Engineer: The target is a putative ABC transport system ATP-binding protein from Microbacterium: MTTSLITARGITRAYRSPAGAQTVVLDDVDLEIEAGSFTCLTGPSGSGKSTLLHCLSGLDRPDRGRVRFDGVDLGELDDRRASRLRRERMGFVFQHADFLDELSVGENVLLPVLARRGAAARGTRRWVDALFERLGVGHVRDSRPAALSGGERQRAGICRALVNRPDVVFADEPTGALHRDAADAVVELFAELHRGGTTVVLVTHDPVVAERAGTRHHLLDGRLDAVR

The starting nanobody, numbered sequentially along its chain, is: AVQLQASGGGFVQPGGSLRLSCAASGFTFAIYLLGWFRQAPGKEREFVSAINDTGDILYYADSVKGRFTISRDNSKNTVYLQMNSLRAEDTATYYCAAIRMPWSSFPDERLYWGQGTQVTVSS

Co-folded model of the target and the binder:
């Protein structure tokens, strides 16, 4: 029997404009993410892909429905426990998520780790050094984020996402601002994470990127496509 | 919305002490790191210290290590910066900041600044 890492049942999310108009972005969405899978969420712009990813990770609270992560109902966690779960078990890569310009790249990558203590912090230093080398961003470790190319920022962002060795990495349009060659390299990194046993959940509108996933779900008008 | 108000600045002689406080409203501390930055006239804003949601101290700038102590009181949604052995080069406007983790632009800002409080260290 296969145990899902993430289960979502009846996920509904709507936003209200200042004028009072309501836009339903997710409408009764059910989804399971198996541990160790590489899952891609696709669909047109405005279909709710990013909103679904945010609900699955607990970054956003659905108006109705339930998300469980490794058997834990995210809706039952207070903010402290939810933040700890995200910090310890999840990694995030965003297209437009920026580093803090007031910190070096190395400092940005280490923020999720700095709450750790003692020997764990030392082992983490070696791991971070290896990540920087593997992802080809060691040369910008002491730079401010504004000095990085788009490709370098995304690779450093992946370092940050991996620093706590998460069980799942969520990626929201991680290649949307990259030219094809850099985009292909980033997608290959996610594929390698998946082959190493990391669960990957990736949102994209790019069908070439989506073809790299083992499982694909299409979101249309706030609903998953029944004829996948 | 996140609102932050820093207070406790003032004039002090070299070697003196001040305690800054920053009261926060509009958010729950559990998803934010809290930190202090400072900006001297004509200089870029400098990262001074940070503390996470569980009270672990994440960072001190080398220039303040051993002299400054960050702390937080979650029951009051307040972060403090105890500044001892103050020097002329500590003169700056001090800002507190809330730093959201993970870095996401939805639904709110990742880095939110409070109003500054002036610290002046002179003979």
């Amino acid at each position: 029997m296969t145990t899902s890492l993430i289960t979502a049942r009846g996920i509904t999310r709507a936003y209200r404009s200042p004028a009072g108009a309501q836009t339903v972005v997710l409408d009764d969405v059910d989804l399971e993410i198996e541990a160790g899978s590489f899952t891609c969420l696709t669909g047109p712009s405005g279909s709710g892909k990013s909103t679904l990813l945010h609900c699955l990770s607990g970054l956003d609270r659905p108006d109705r429905g339930r998300v469980r992560f490794d058997g834990v109902d995210l809706g039952e966690l207070d903010d402290r426990r939810a933040s700890r779960l995200r910090r310890e078990r999840m990694g995030f890569v965003f297209q437009h998520a920026d580093f803090l310009d007031e910190l070096s790249v190395g400092e940005n990558v280490l923020l999720p780790v700095l709450a750790r203590r003692g020997a764990a912090a030392r082992g983490t230093r070696r791991w971070v050094d290896a990540l920087f080398e593997r992802l080809g961003v060691g040369h910008v470790r002491d730079s401010r984020p504004a000095a990085l190319s788009g490709g370098e920022r995304q690779r450093a962002g992946i370092c940050r996402a991996l620093v706590n060795r998460p069980d799942v990495v969520f990626a929201d349009e991680p290649t949307g601002a990259l030219h094809r060659d850099a985009a292909d390299a980033v997608v290959e990194l996610f594929a390698e994470l998946h082959r190493g046993g990391t669960t990957v959940v990736l949102v994209t509108h790019d069908p070439v990127v989506a073809e790299r996933a083992g499982t694909r779900h299409h979101l249309l008008d706030g609903r998953l496509d029944a004829v996948r | 919305a996140v609102q932050l108000q820093a207070s406790g600045g003032g004039f002090v002689q070299p070697g003196g002490s001040l305690r800054l406080s920053c009261a926060a409203s509009g958010f729950t501390f559990a998803i934010y790191l809290l930190g202090w930055f400072r900006q001297a006239p004509g200089k870029e804003r400098e990262f001074v210290s940070a503390i996470n949601d569980t009270g672990d101290i994440l960072y001190y700038a080398d220039s303040v290590k051993g002299r400054f102590t960050i702390s937080r009181d979650n029951s009051k949604n307040t972060v403090y910066l105890q500044m001892n052995s103050l020097r002329a080069e500590d003169t700056a406007t001090y800002y507190c900041a809330a730093i959201r983790m993970p870095w996401s632009s939805f639904p709110d800002e990742r880095l939110y600044w409070g109003q500054g409080t002036q610290v002046t260290v002179s003979s």

Analyst: All structures and outcomes here are computed predictions, untested by experiment.

Engineer: What does D53H do in the first round?

Analyst: It comes out behind in the prediction. Asp53 in CDR2 forms a salt bridge with the target's helical Arg87, while the histidine variant cannot be placed reliably. Losing the negative charge is a plausible cause. The start remains the running best.

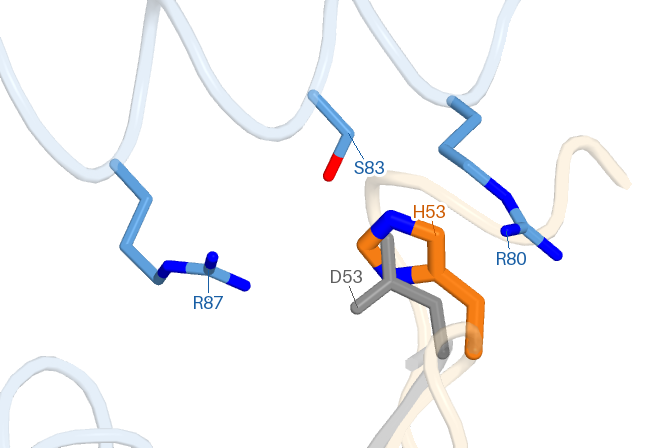
D53H, overlaid on the earlier pose, with the old side chain gray, the new one orange, and target Arg80, Ser83 and Arg87 blue. In every panel, a dashed line is a polar contact in that particular model; some don't hold up in repeat predictions, and the text doesn't count them.

Engineer: And L58H, also in CDR2?

Analyst: That is predicted to stabilize the complex and becomes the running best. Leu58 rests against target Leu114, whereas His58 has no lasting partner, and binder Ala30 loses its backbone hydrogen bond to target Ser83. These losses don't explain the gain.

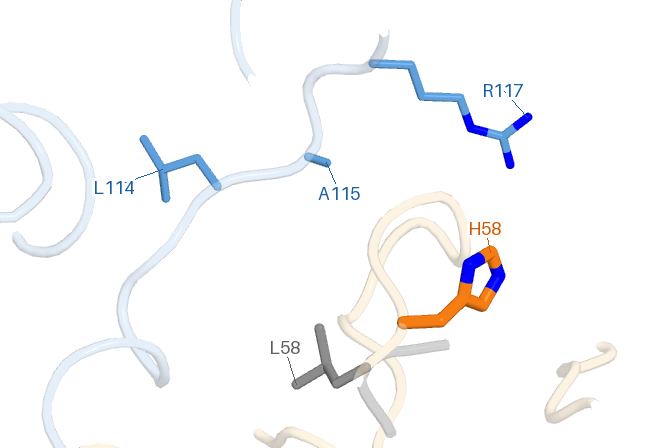
L58H beside target Leu114, Ala115 and Arg117.

Engineer: What about I57W together with I99Y?

Analyst: The pair falls behind in the prediction and is dropped. Binder Ile57 lies against the target's helical Val113 and Leu114, and Ile99 grazes target Leu100 and Leu111. With both enlarged to aromatics, no dependable binding arrangement emerges. Crowding is possible, but this round cannot separate the mutations.

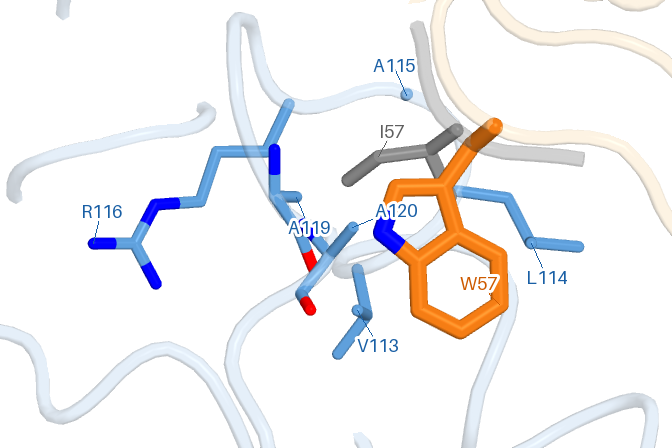
I57W among target Val113, Leu114 and Ala119.

Engineer: And I99Y alone?

Analyst: It is predicted to destabilize the complex, so Ile99 stays. Its light contact with the two target leucines again gives way to an uncertain placement, suggesting little room for a large ring with a polar tip. Tyrosine is enough to cause a setback, which leaves the effect of I57W unknown.

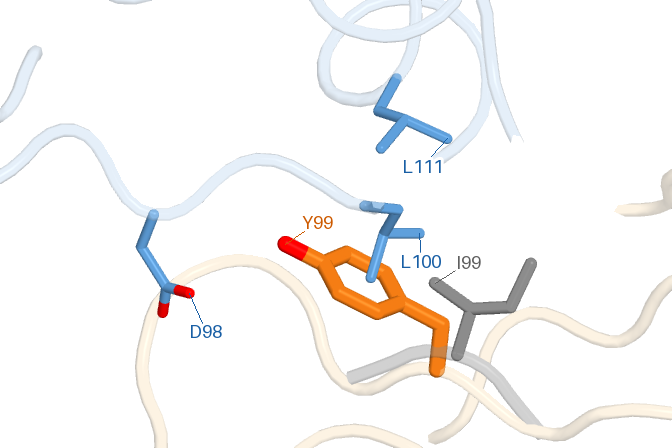
I99Y near target Asp98, Leu100 and Leu111.

Engineer: How does S105A in CDR3 fare?

Analyst: The prediction is about level, and Ser105 stays. Serine has no consistent contact, while the more hydrophobic alanine meets target Leu59. Binder Pro102 picks up target Phe92, and binder Trp103 leaves target Arg86, Arg87 and Phe92 for packing and a hydrogen bond at Asp98. The gains and losses may cancel.

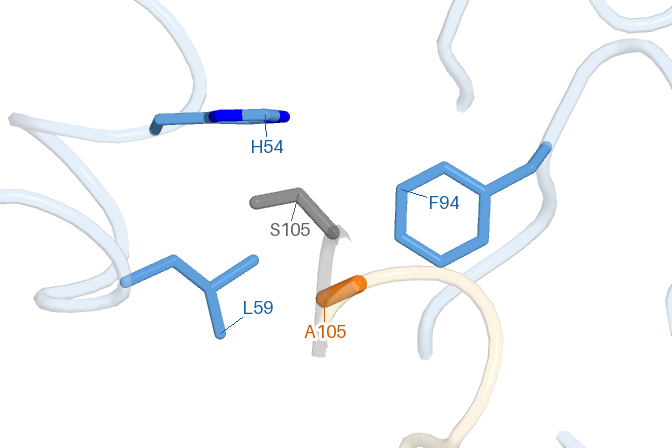
S105A with target His54, Leu59 and Phe94.

Engineer: What happens with I57F and Y59F in CDR2?

Analyst: They make no appreciable predicted difference and are not kept. Phe57 retains isoleucine's contacts with target Val113 and Leu114 and adds Ala121. Tyr59 only brushes target Leu110, whereas Phe59, lacking the hydroxyl, sits against Glu107 and Leu114. More contact does not automatically make a better design.

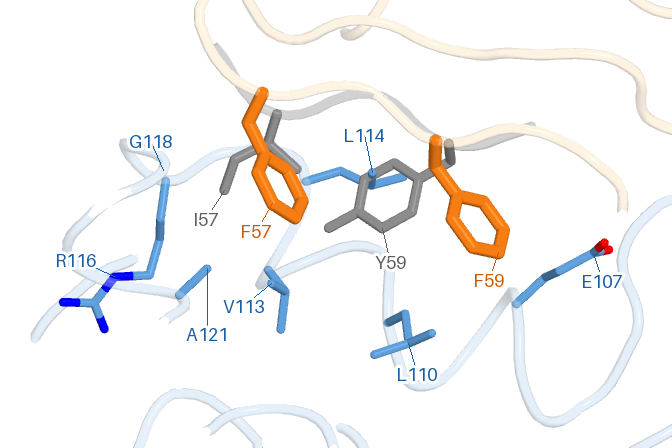
I57F and Y59F with target Glu107, Leu110, Val113, Leu114 and Ala121.

Engineer: And W103L in CDR3?

Analyst: It roughly ties in the prediction, so Trp103 remains. The indole lies against target Arg86, Arg87, Phe92 and Pro112; the smaller leucine instead meets Asp98, Phe99 and Leu100. Meanwhile binder Ile31 reaches target Asp79, binder Asp53 pairs with target Arg84, and binder Pro102 touches target Leu59. This rearrangement may compensate for the missing ring.

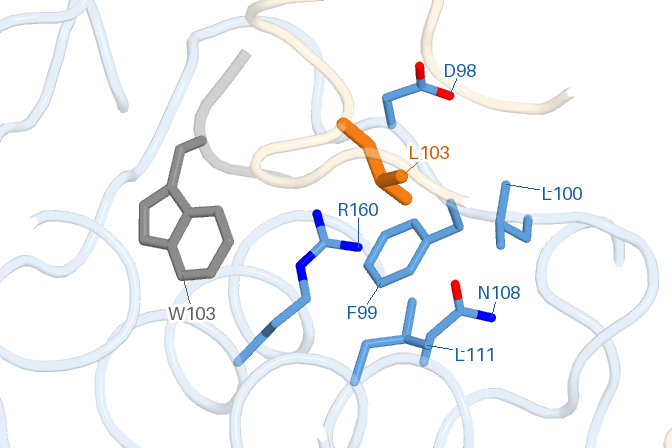
W103L, with the old binder overlaid on the new pose, near target Asp98, Phe99 and Leu100.

Engineer: What does M101V do in the same loop?

Analyst: It comes out far ahead in the prediction and joins His58 in the running best. Met101 contacts target Leu111 and Pro112, while Val101 contacts Arg87 and Ala115, all helical residues. Binder Trp103 trades target Arg86 for Arg160, binder Arg45 gains a backbone hydrogen bond to target Arg144, and binder Asp56 meets target Gly118. A short, branched side chain may seat the loop better than long, flexible methionine.

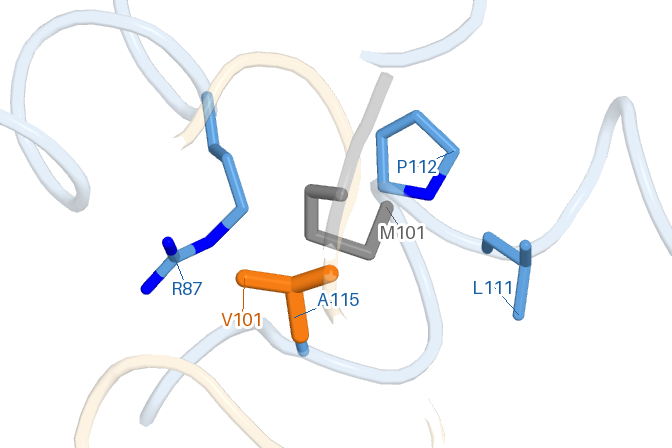
M101V among target Arg87, Leu111, Pro112 and Ala115.

Engineer: How about L111T in the binder's CDR3?

Analyst: It is predicted to destabilize the complex greatly and is discarded. Leucine rests on Glu102 in a target loop, but threonine only skims Leu100. Binder Ala30 loses target Arg80, and target Arg160 passes from binder Trp103 to Pro102. Threonine is probably too small and polar to replace leucine's packing.

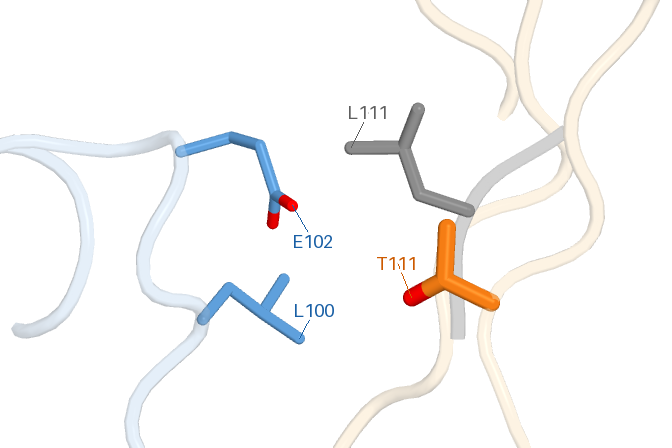
L111T beside target Leu100 and Glu102.

Engineer: And Y59R?

Analyst: The prediction puts it far behind, so Tyr59 stays. In the running best, tyrosine hydrogen-bonds to target Glu107 and leans on Leu114. Arginine keeps only the Leu114 contact, forming no salt bridge with the glutamate despite its charge. Binder Asp56 also loses target Gly118, and binder Leu111 loses target Glu102. Since phenylalanine is tolerated in the earlier pair, the ring may matter more than the hydroxyl.

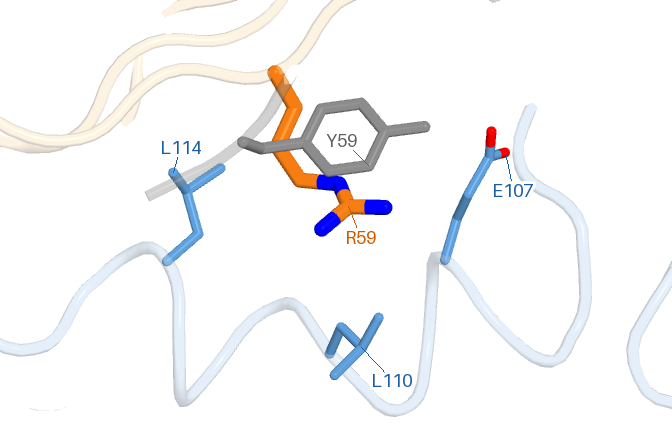
Y59R with target Glu107, Leu110 and Leu114.

Engineer: What comes of W103Y?

Analyst: Predicted stability is essentially unchanged, and Trp103 is retained. Tryptophan makes a backbone hydrogen bond to target Arg86 and contacts Arg87, Gly91, Phe92, Pro112, Arg160 and Ala161. Tyrosine simply rests against Arg86. The contacts don't explain the tie, but with the leucine result it suggests that tryptophan is replaceable.

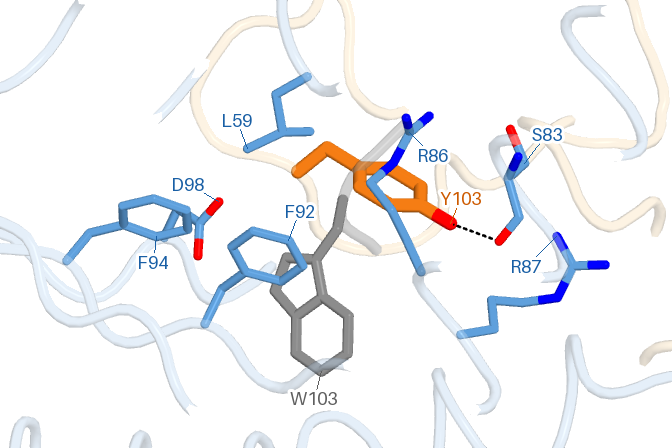
W103Y near target Arg86, Arg87 and Phe92.

Engineer: Back in CDR2, what about H58T?

Analyst: It runs about even in the prediction, so His58 stays. Histidine holds no persistent contact, and threonine only grazes target Leu114. Either polar side chain seems acceptable.

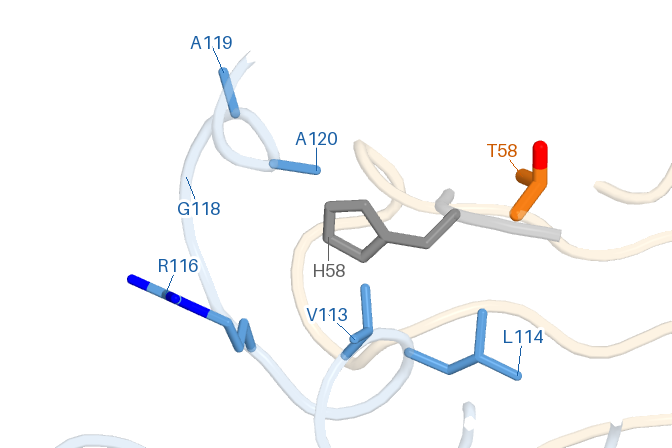
H58T near target Val113, Leu114 and Arg116.

Engineer: And H58I?

Analyst: That comes out far behind in the prediction and is dropped. Neither histidine nor isoleucine engages the target consistently, so contacts offer no explanation. With leucine also trailing histidine, and threonine matching it, this position may prefer a polar side chain to a hydrophobic one.

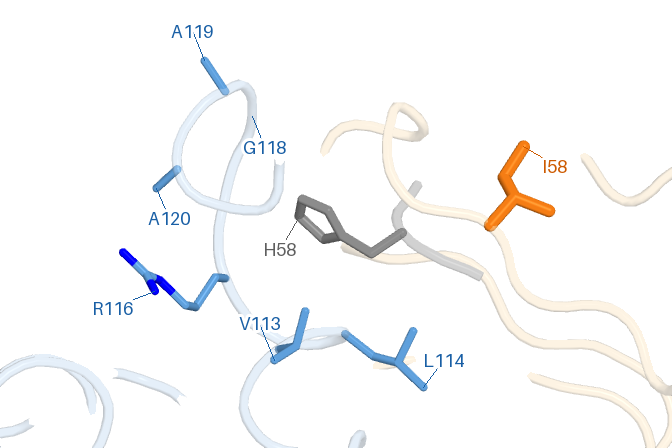
H58I near target Val113, Leu114 and Arg116.

Engineer: What does P102S do in CDR3?

Analyst: The mutation is predicted to destabilize the complex, so Pro102 remains. Proline sits against target Leu111 and Pro112, while serine finds no stable partner. Binder Trp103 swaps target Arg160 for Arg86, and binder Ala30 loses target Arg80. Proline probably supplies both a nonpolar surface and a restraint on the loop's shape.

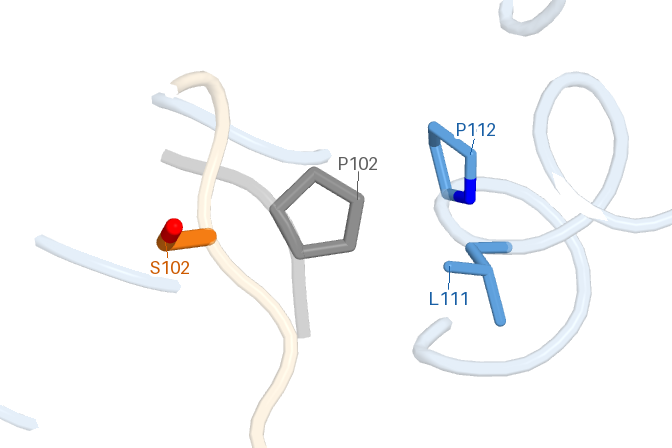
P102S beside target Leu111 and Pro112.

Engineer: How do D53E and L111I fare together?

Analyst: They come out ahead in the prediction and are both kept. In the running best, Asp53 only brushes target Arg117; the longer Glu53 lies along it and forms salt bridges with both Arg80 and Arg117. Binder Ile111 keeps leucine's contact with target Glu102 and adds Leu100. Binder Asn52 and Thr54 gain hydrogen bonds to the backbone of target Gly118, and binder Ser105 gains one to target Arg86. Longer acidic reach and better nonpolar fit could both help, but neither mutation is tested alone.

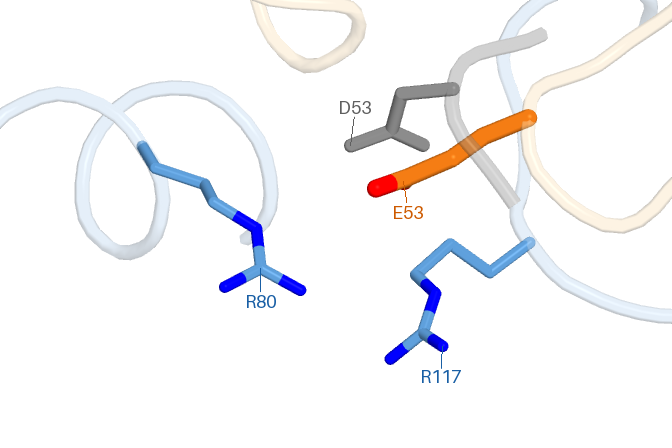
D53E with target Arg80 and Arg117.

Engineer: Which design is best overall?

Analyst: The one carrying D53E, L58H, M101V and L111I. It finishes far ahead of the start in the prediction, with a confidently modelled interface: AVQLQASGGGFVQPGGSLRLSCAASGFTFAIYLLGWFRQAPGKEREFVSAINETGDIHYYADSVKGRFTISRDNSKNTVYLQMNSLRAEDTATYYCAAIRVPWSSFPDERIYWGQGTQVTVSS

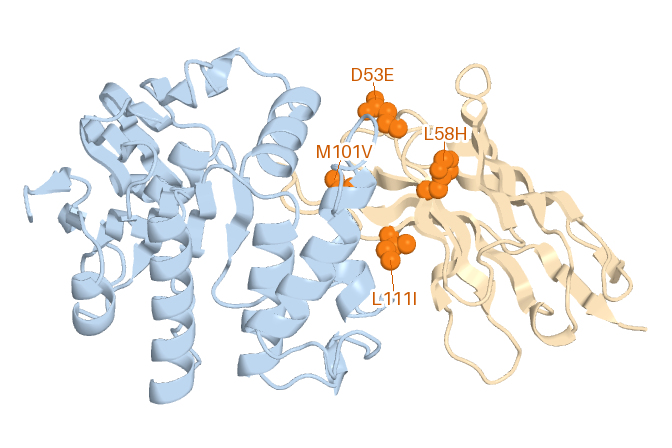
The whole final complex, with the target pale blue, the binder pale orange, and side chains that differ from the start as orange spheres.

Engineer: So what does this target want from a binder?

Analyst: In CDR3, the predictions favor compact nonpolar residues: Val101 against target Arg87 and Ala115, Pro102 against target Leu111 and Pro112, and isoleucine or leucine at binder position 111 beside target Glu102. Binder Trp103 covers a broad patch, though tyrosine and leucine are each tolerated.

In CDR2, they favor an acid at 53 facing the target's arginines, with glutamate in the best design. They also favor a hydrophobic residue at 57 against target Leu114, a polar one at 58, and an aromatic ring at 59 beside target Glu107 and Leu114.

They argue against histidine at binder position 53, leucine or isoleucine at 58, arginine at 59, tyrosine at 99, methionine at 101, and small polar replacements at 102 and 111.